# Side-chain changes in a minibinder against an HD domain-containing protein

The target is an HD domain-containing protein from Bacillota.

Target sequence: MFLANVLNEPDCQPIKKSYEQWFTFMEENVEFWLPDSEWHTKTHCARVLLLVLLIGNQKGLSDDEMAALAMTAVFHDSRRLDDGIDKGHGSRAAEYYKNYCHEHDLPYDEQTYYITYYHDQDDSLGLSEIKKSPNLNERAILLYQVFKDADALDRFRLGPDGLDVRFLRTEEARQLVDFAKDLLCKSSETNA

Starting binder: MTEAERDAAQRAISRALIERLHQLALARAQAEVASGRGTEATRRQIRKIRRMLRTGDFKPFRR

Predicted starting complex, target first:
């Protein structure tokens, strides 16, 4: 299993089973348009999955909130056309998630839809759209920020200057900067 | 372990997660009904989820 050695570390123990379930779900059920991308593969989504579970556990999020973050992680880049900016890949991923729920009798969650849809947009736009939705509340705002931080933490894959840590939104994500860097090194070693 | 045995174990893990997600959705829908916020769509959702949990008949994880 990808990241198996990292999951054995003490800080990962509380979310180990959840990571294993969601990673397995992603491998069995989520189709990626770019399955062999260097930058936006299932390995990127798996690291983001681990990071949302760590942040969410540290924040004491509910089971529903943890599920929304994990579902976003496994779908968020599944409909990229390339590794560039690829405008609109968030909206395509959100529509894929929505259609997946209908086709496979998976319970649709509007928080997951909005976070996925706007994960590739500026915070001001994403927050504005969440606030306009009559079915979402302050918890969805928090989840959007948590997801954007987890996704941002994996930007170190782009190089040492891939992330400006001043833009991190949560204290839990700021405390995970060194973990996120080490995770990339450990990801390279899982092939052994 | 054979490749077939590994694939069956992985499908079982995915199925367990899908069942859990339905349990969470059921709890939310039941809470809406109990608080007086339930709609006919909410009641249809409850009936559908109860049937799926009872039978285990989830797409694509049909028996």
């Amino acid at each position: 299993m990808f990241l198996a050695n990292v999951l054995n570390e003490p800080d990962c123990q509380p979310i180990k089973k959840s990571y294993e379930q969601w990673f397995t779900f992603m491998e069995e059920n989520v189709e990626f348009w770019l399955p062999d991308s260097e930058w936006h593969t299932k390995t990127h989504c798996a690291r983001v999955l681990l990071l949302v579970l760590l942040i969410g556990n540290q924040k004491g999020l509910s089971d529903d909130e943890m599920a929304a973050l994990a579902m976003t992680a496994v779908f968020h880049d599944s409909r990229r056309l390339d590794d560039g900016i690829d405008k609109g890949h968030g909206s395509r991923a959100a529509e894929y998630y929505k259609n997946y729920c209908h086709e496979h009798d998976l319970p649709y969650d509007e928080q997951t839809y909005y976070i996925t849809y706007y994960h590739d947009q500026d915070d001001s736009l994403g927050l504005s759209e969440i606030k306009k939705s009559p079915n979402l509340n302050e918890r969805a705002i928090l989840l959007y920020q948590v997801f954007k931080d987890a996704d941002a933490l994996d930007r170190f894959r782009l190089g040492p200057d891939g992330l400006d840590v001043r833009f991190l939104r949560t204290e839990e994500a700021r405390q995970l900067v060194d973990f996120a860097k080490d995770l990339l090194c450990k990801s390279s070693e899982t092939n052994a | 372990m054979t490749e077939a045995e590994r694939d069956a174990a992985q499908r079982a893990i995915s199925r367990a997660l899908i069942e859990r997600l339905h349990q969470l959705a059921l709890a939310r829908a039941q809470a809406e009904v109990a608080s007086g916020r339930g709609t006919e769509a909410t009641r249809r959702q409850i009936r559908k989820i109860r049937r799926m949990l009872r039978t285990g008949d989830f797409k694509p994880f049909r028996r």

All structures and effects on binding are computed, not measured, and may be mistaken.

## A16->M + I18->N

The candidate with A16->M + I18->N, both in helix 1, ranks worse than the starting design, which remains the incumbent. A16 originally grazes target Q21, and I18 grazes target F25 and L106. The candidate cannot be placed reliably on the target. Polar asparagine may suit those two hydrophobic neighbours poorly, but its effect cannot be separated from that of methionine.

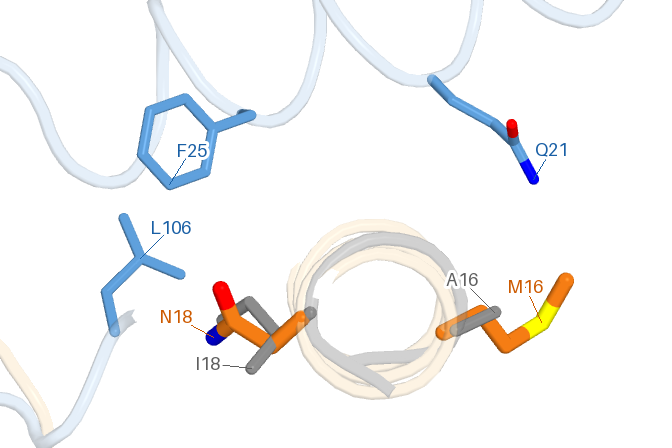
A16->M + I18->N, with old side chains in gray, new ones in orange and target Q21, F25 and L106 in blue. These views use one predicted model apiece and draw its polar contacts as dashes; a bond that most other predictions lack is treated as absent in the text.

## Q10->A

Q10->A ranks far better and becomes the incumbent. Glutamine at this helix 1 position rests against target T24, whereas alanine meets target E28. Alanine favors helices and needs little room, so it may steady this segment and let it settle against the target helix.

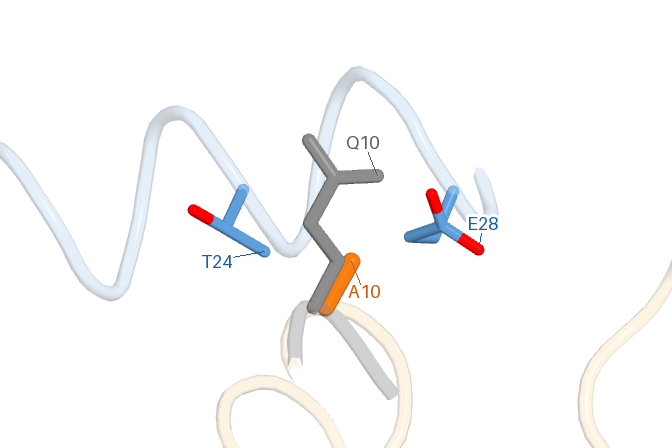
Q10->A beside target T24 and E28.

## R28->K

With R28->K, the ranking hardly moves, and R28 stays. The helix 1 arginine lies against target D64, while lysine forms a salt bridge with target D109. Either positive side chain finds an acidic partner, which may explain the tie.

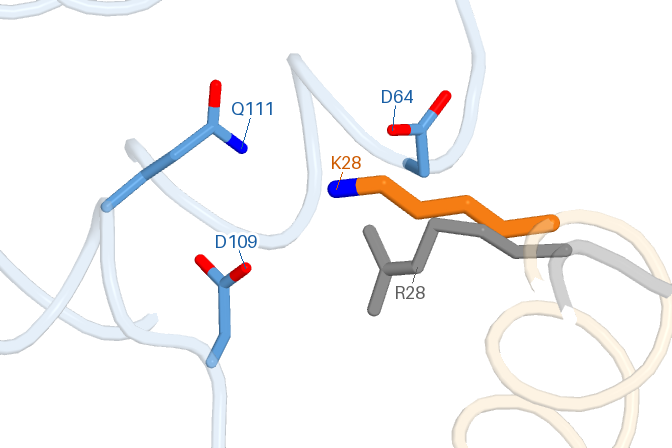
R28->K with target D64, D109 and Q111.

## F61->L

F61->L ranks level with the incumbent and is not kept. Both side chains lean on target N29 from the binder's terminal loop, so this contact does not seem to need an aromatic ring.

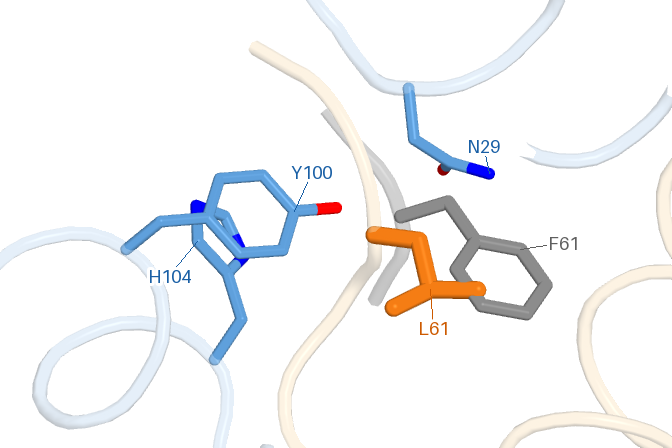
F61->L near target N29, Y100 and H104.

## H22->I

H22->I is expected to hurt, and the incumbent stands. From helix 1, histidine hydrogen-bonds to the backbone of target D105 and rests on target P107. Isoleucine keeps the P107 contact but has no polar group for the bond, a plausible cause of the decline. Binder L21 also shifts from target P107 to L106.

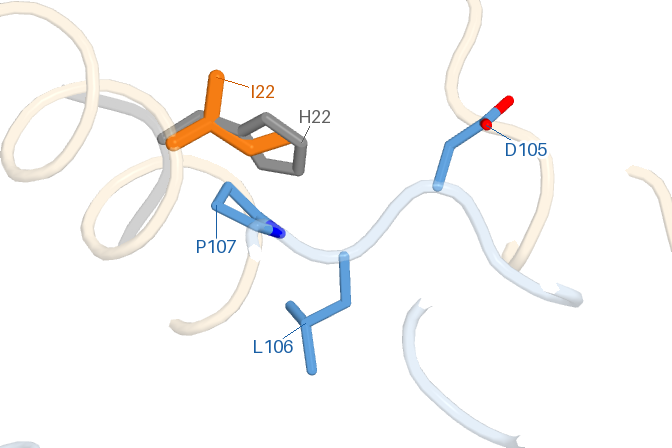
H22->I alongside target D105, L106 and P107.

## R28->E + R62->Y

Together, R28->E + R62->Y rank far worse and are dropped. R28 had contacted target D64, and loop residue R62 had brushed target E28 and N29. Neither replacement holds a lasting contact, although binder F61 gains target Y100 and H104. Removing two positive charges and adding a negative one probably suits this acidic surface poorly, but each change's share is unknown.

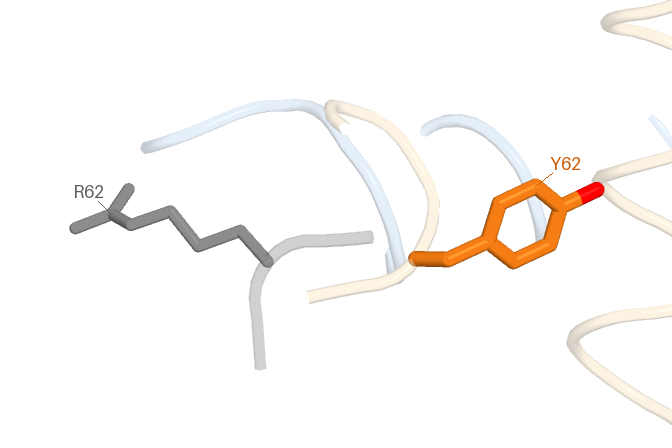
R62->Y with the old binder laid onto the new pose, and no target residue near enough to draw.

## L24->H

The L24->H candidate ranks far worse, so leucine stays in helix 1. Leucine sits against target D63, while histidine moves to target D64. Nearby, binder R20 loses its salt bridge with D63 and instead hydrogen-bonds to target Q21. The rigid, polar ring may disturb the fit that supports this charge pair.

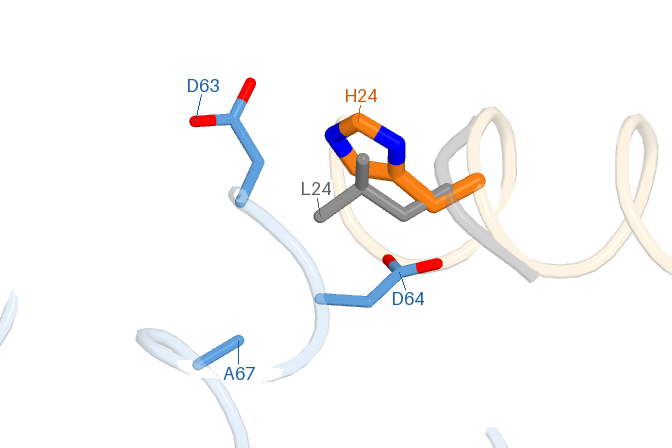
L24->H with target D63, D64 and A67.

## D7->R + S14->T

D7->R + S14->T is expected to help, and both helix 1 changes join the incumbent. Position 7 has no consistent target partner before or after. S14 hydrogen-bonds to target N29, whereas T14 only skims target T24, F25 and N29. These contacts do not explain the gain. Threonine's extra methyl group could contribute, as could a more positive binder facing an acidic site.

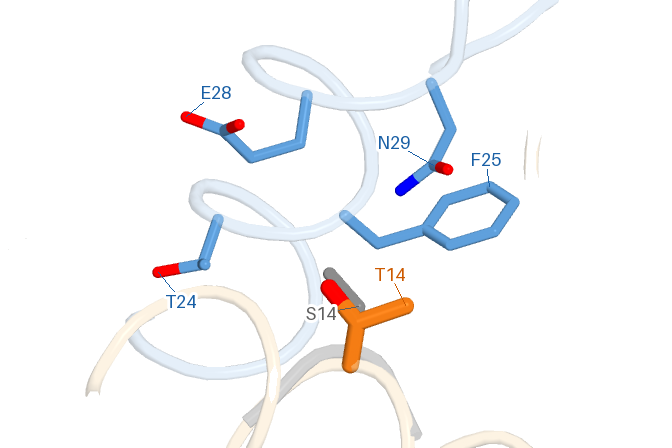
S14->T among target T24, F25, E28 and N29.

## L21->F + F61->L

L21->F + F61->L ranks far worse and is set aside. In helix 1, L21 contacts target W22, while F21 also reaches target F25, M71, L106 and P107. In the loop, F61 has no stable partner in this incumbent, but L61 meets target F25, N29, Y100, H104 and L106 and makes a backbone hydrogen bond to H104.

More contact evidently need not mean a better fit. Since F61->L alone was neutral in an earlier incumbent, crowding by F21 is the likelier cause, though the changes may interact.

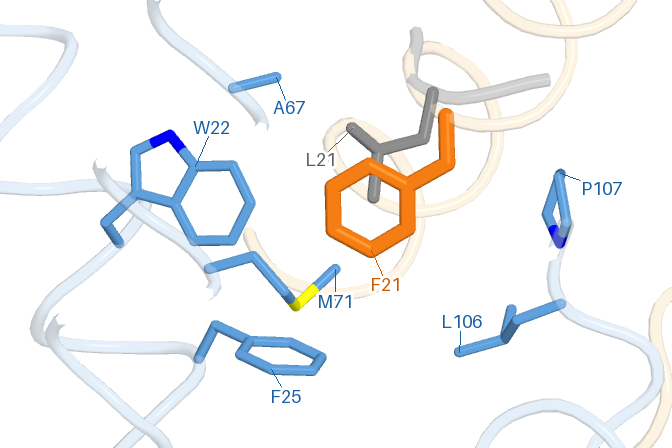
L21->F amid target W22, F25, A67, M71, L106 and P107.

## A16->P

A16->P ranks better and is carried forward. Both residues only brush target Q21. The new contacts appear elsewhere: binder R6 forms a salt bridge with target E28, binder T14 settles on target T24, and binder K48 rests on target D105. Proline usually disrupts helices, but here it may bend helix 1 in a way that seats other side chains better.

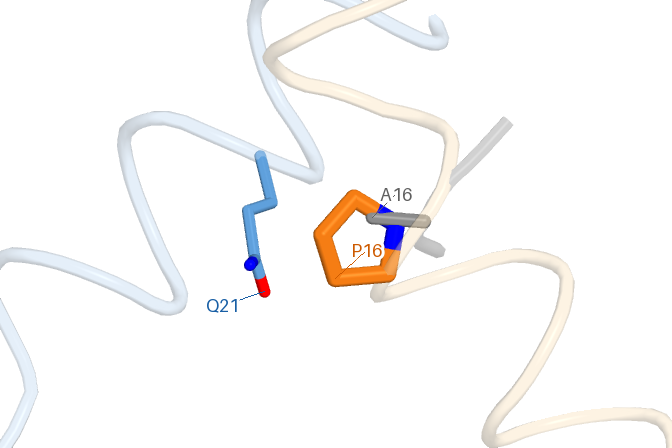
A16->P next to target Q21.

## L17->Y

L17->Y is expected to hurt badly, leaving the incumbent in place. This helix 1 leucine nestles against target Q21, W22 and F25. Tyrosine keeps Q21 and W22 and adds a hydrogen bond to W22, but loses F25. Elsewhere, binder L21 gains target P107, and binder K59 loses its bond to the backbone of target E103. The longer, polar-tipped ring probably fits this aromatic patch less well than leucine.

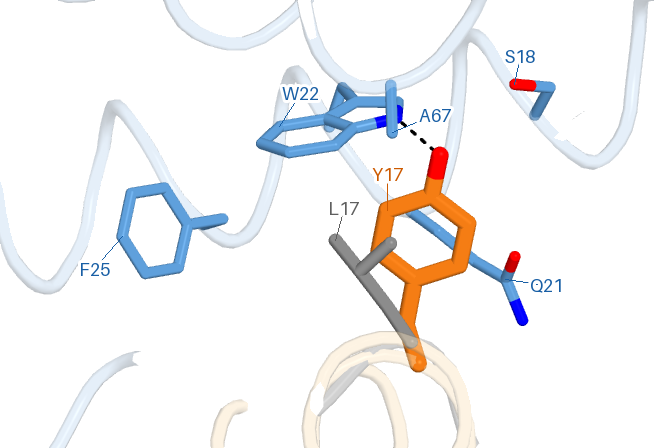
L17->Y with target S18, Q21, W22, F25 and A67.

## I13->P + L17->A

The pair I13->P + L17->A ranks far worse and is discarded. In the incumbent, I13 covers target Q21 and T24, and L17 covers target Q21, W22 and F25. No dependable bound arrangement emerges for the candidate. Trimming hydrophobic side chains on successive turns of helix 1 may remove an anchor, and proline may add backbone strain, but neither change is tested alone.

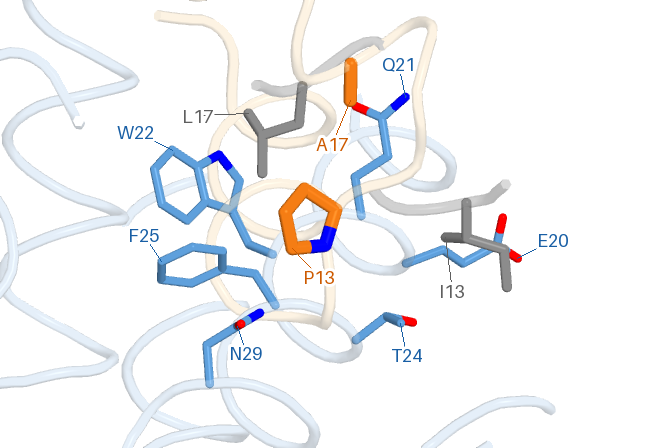
I13->P + L17->A laid onto the earlier design's pose, with target E20, Q21, W22, T24, F25 and N29.

## K59->P + P60->V

With K59->P + P60->V in the terminal loop, the candidate ranks better and takes over as incumbent. K59 contacts target E103 and H104 and hydrogen-bonds to the E103 backbone, whereas P59 lies against target H104 and D105. P60 grazes H104, and V60 lightly touches target N29 and Y100 as well. Moving the proline may reshape the loop favorably, though this comparison cannot credit either change.

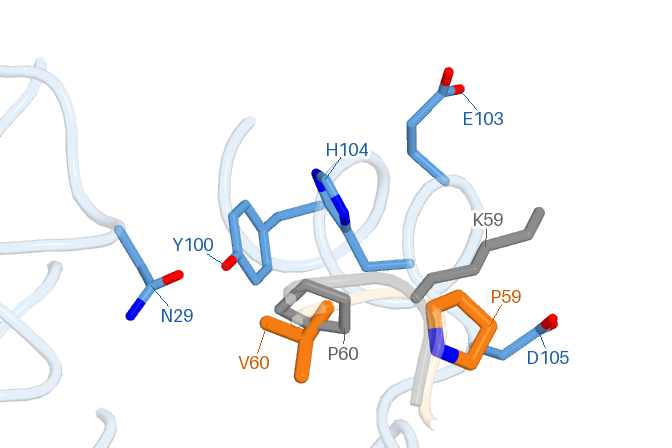
K59->P + P60->V near target N29, Y100, E103, H104 and D105.

## M52->L

M52->L makes no appreciable difference to the ranking, so methionine remains. From helix 2, M52 rests on target D105, which the shorter leucine scarcely reaches. Close packing here appears to matter little.

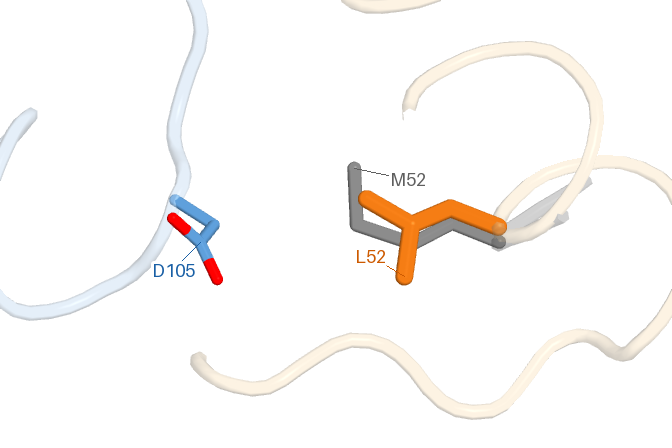
M52->L beside target D105.

## P59->K

Restoring lysine with P59->K ranks about the same, and the incumbent keeps proline. Lysine retains the contacts with target H104 and D105 and regains target E103, including the backbone hydrogen bond, while binder M52 loses D105. Because V60 is still present, the tie suggests that the earlier loop gain owes more to P60->V than to proline at 59.

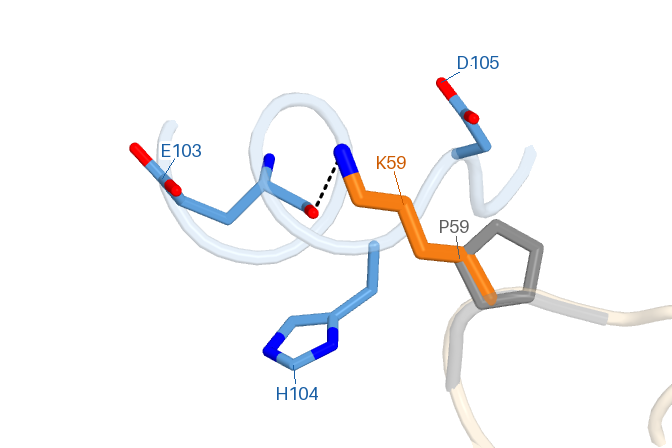
P59->K with target E103, H104 and D105.

## K48->H

K48->H is expected neither to help nor to hurt, and is not adopted. Both residues reach from helix 2 to lie against target D105, with histidine replacing the salt bridge by a hydrogen bond. Binder V60 also gains firmer contact with target H104. A hydrogen-bonding partner for D105 seems sufficient here.

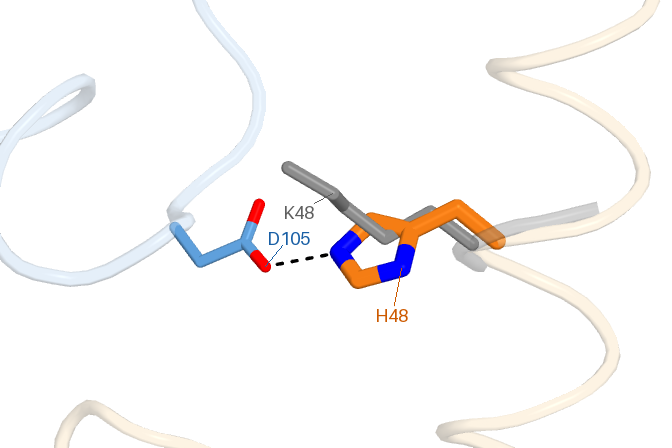
K48->H facing target D105.

## The final design

The best design carries D7->R + Q10->A + S14->T + A16->P + K59->P + P60->V. It ranks far better than the start, and its interface is predicted with confidence.

Final sequence: MTEAERRAAARAITRPLIERLHQLALARAQAEVASGRGTEATRRQIRKIRRMLRTGDFPVFRR

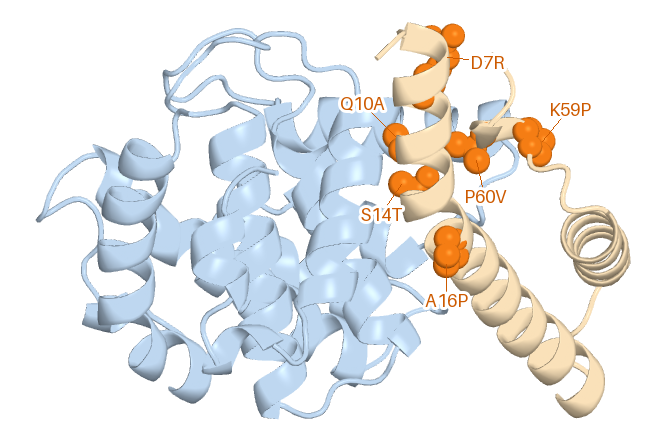
The whole final complex, with the target in pale blue, the binder in pale orange and side chains that differ from the start as orange spheres.

## What this target wants from a binder

The predictions favor an aliphatic face on helix 1, with binder I13, L17, I18 and L21 covering target Q21, W22, T24 and F25. They prefer leucine to tyrosine at 17 and to histidine at 24. A small alanine suits position 10, histidine beats isoleucine at 22, and proline helps at 16, probably indirectly.

Around that face, the predictions favor positive or hydrogen-bonding partners for acidic residues: binder R6, R20, R28 and K48 pair with target E28, D63, D64 and D105, respectively. Lysine serves about as well at 28, as does histidine at 48. Binder positions 52, 59 and 61 tolerate the single changes tried, and valine appears useful at 60.

Changes to avoid, on the less direct evidence of paired substitutions, are a bulky ring at 21, a polar residue at 18, trimming 13 and 17 together, and a negative charge at 28.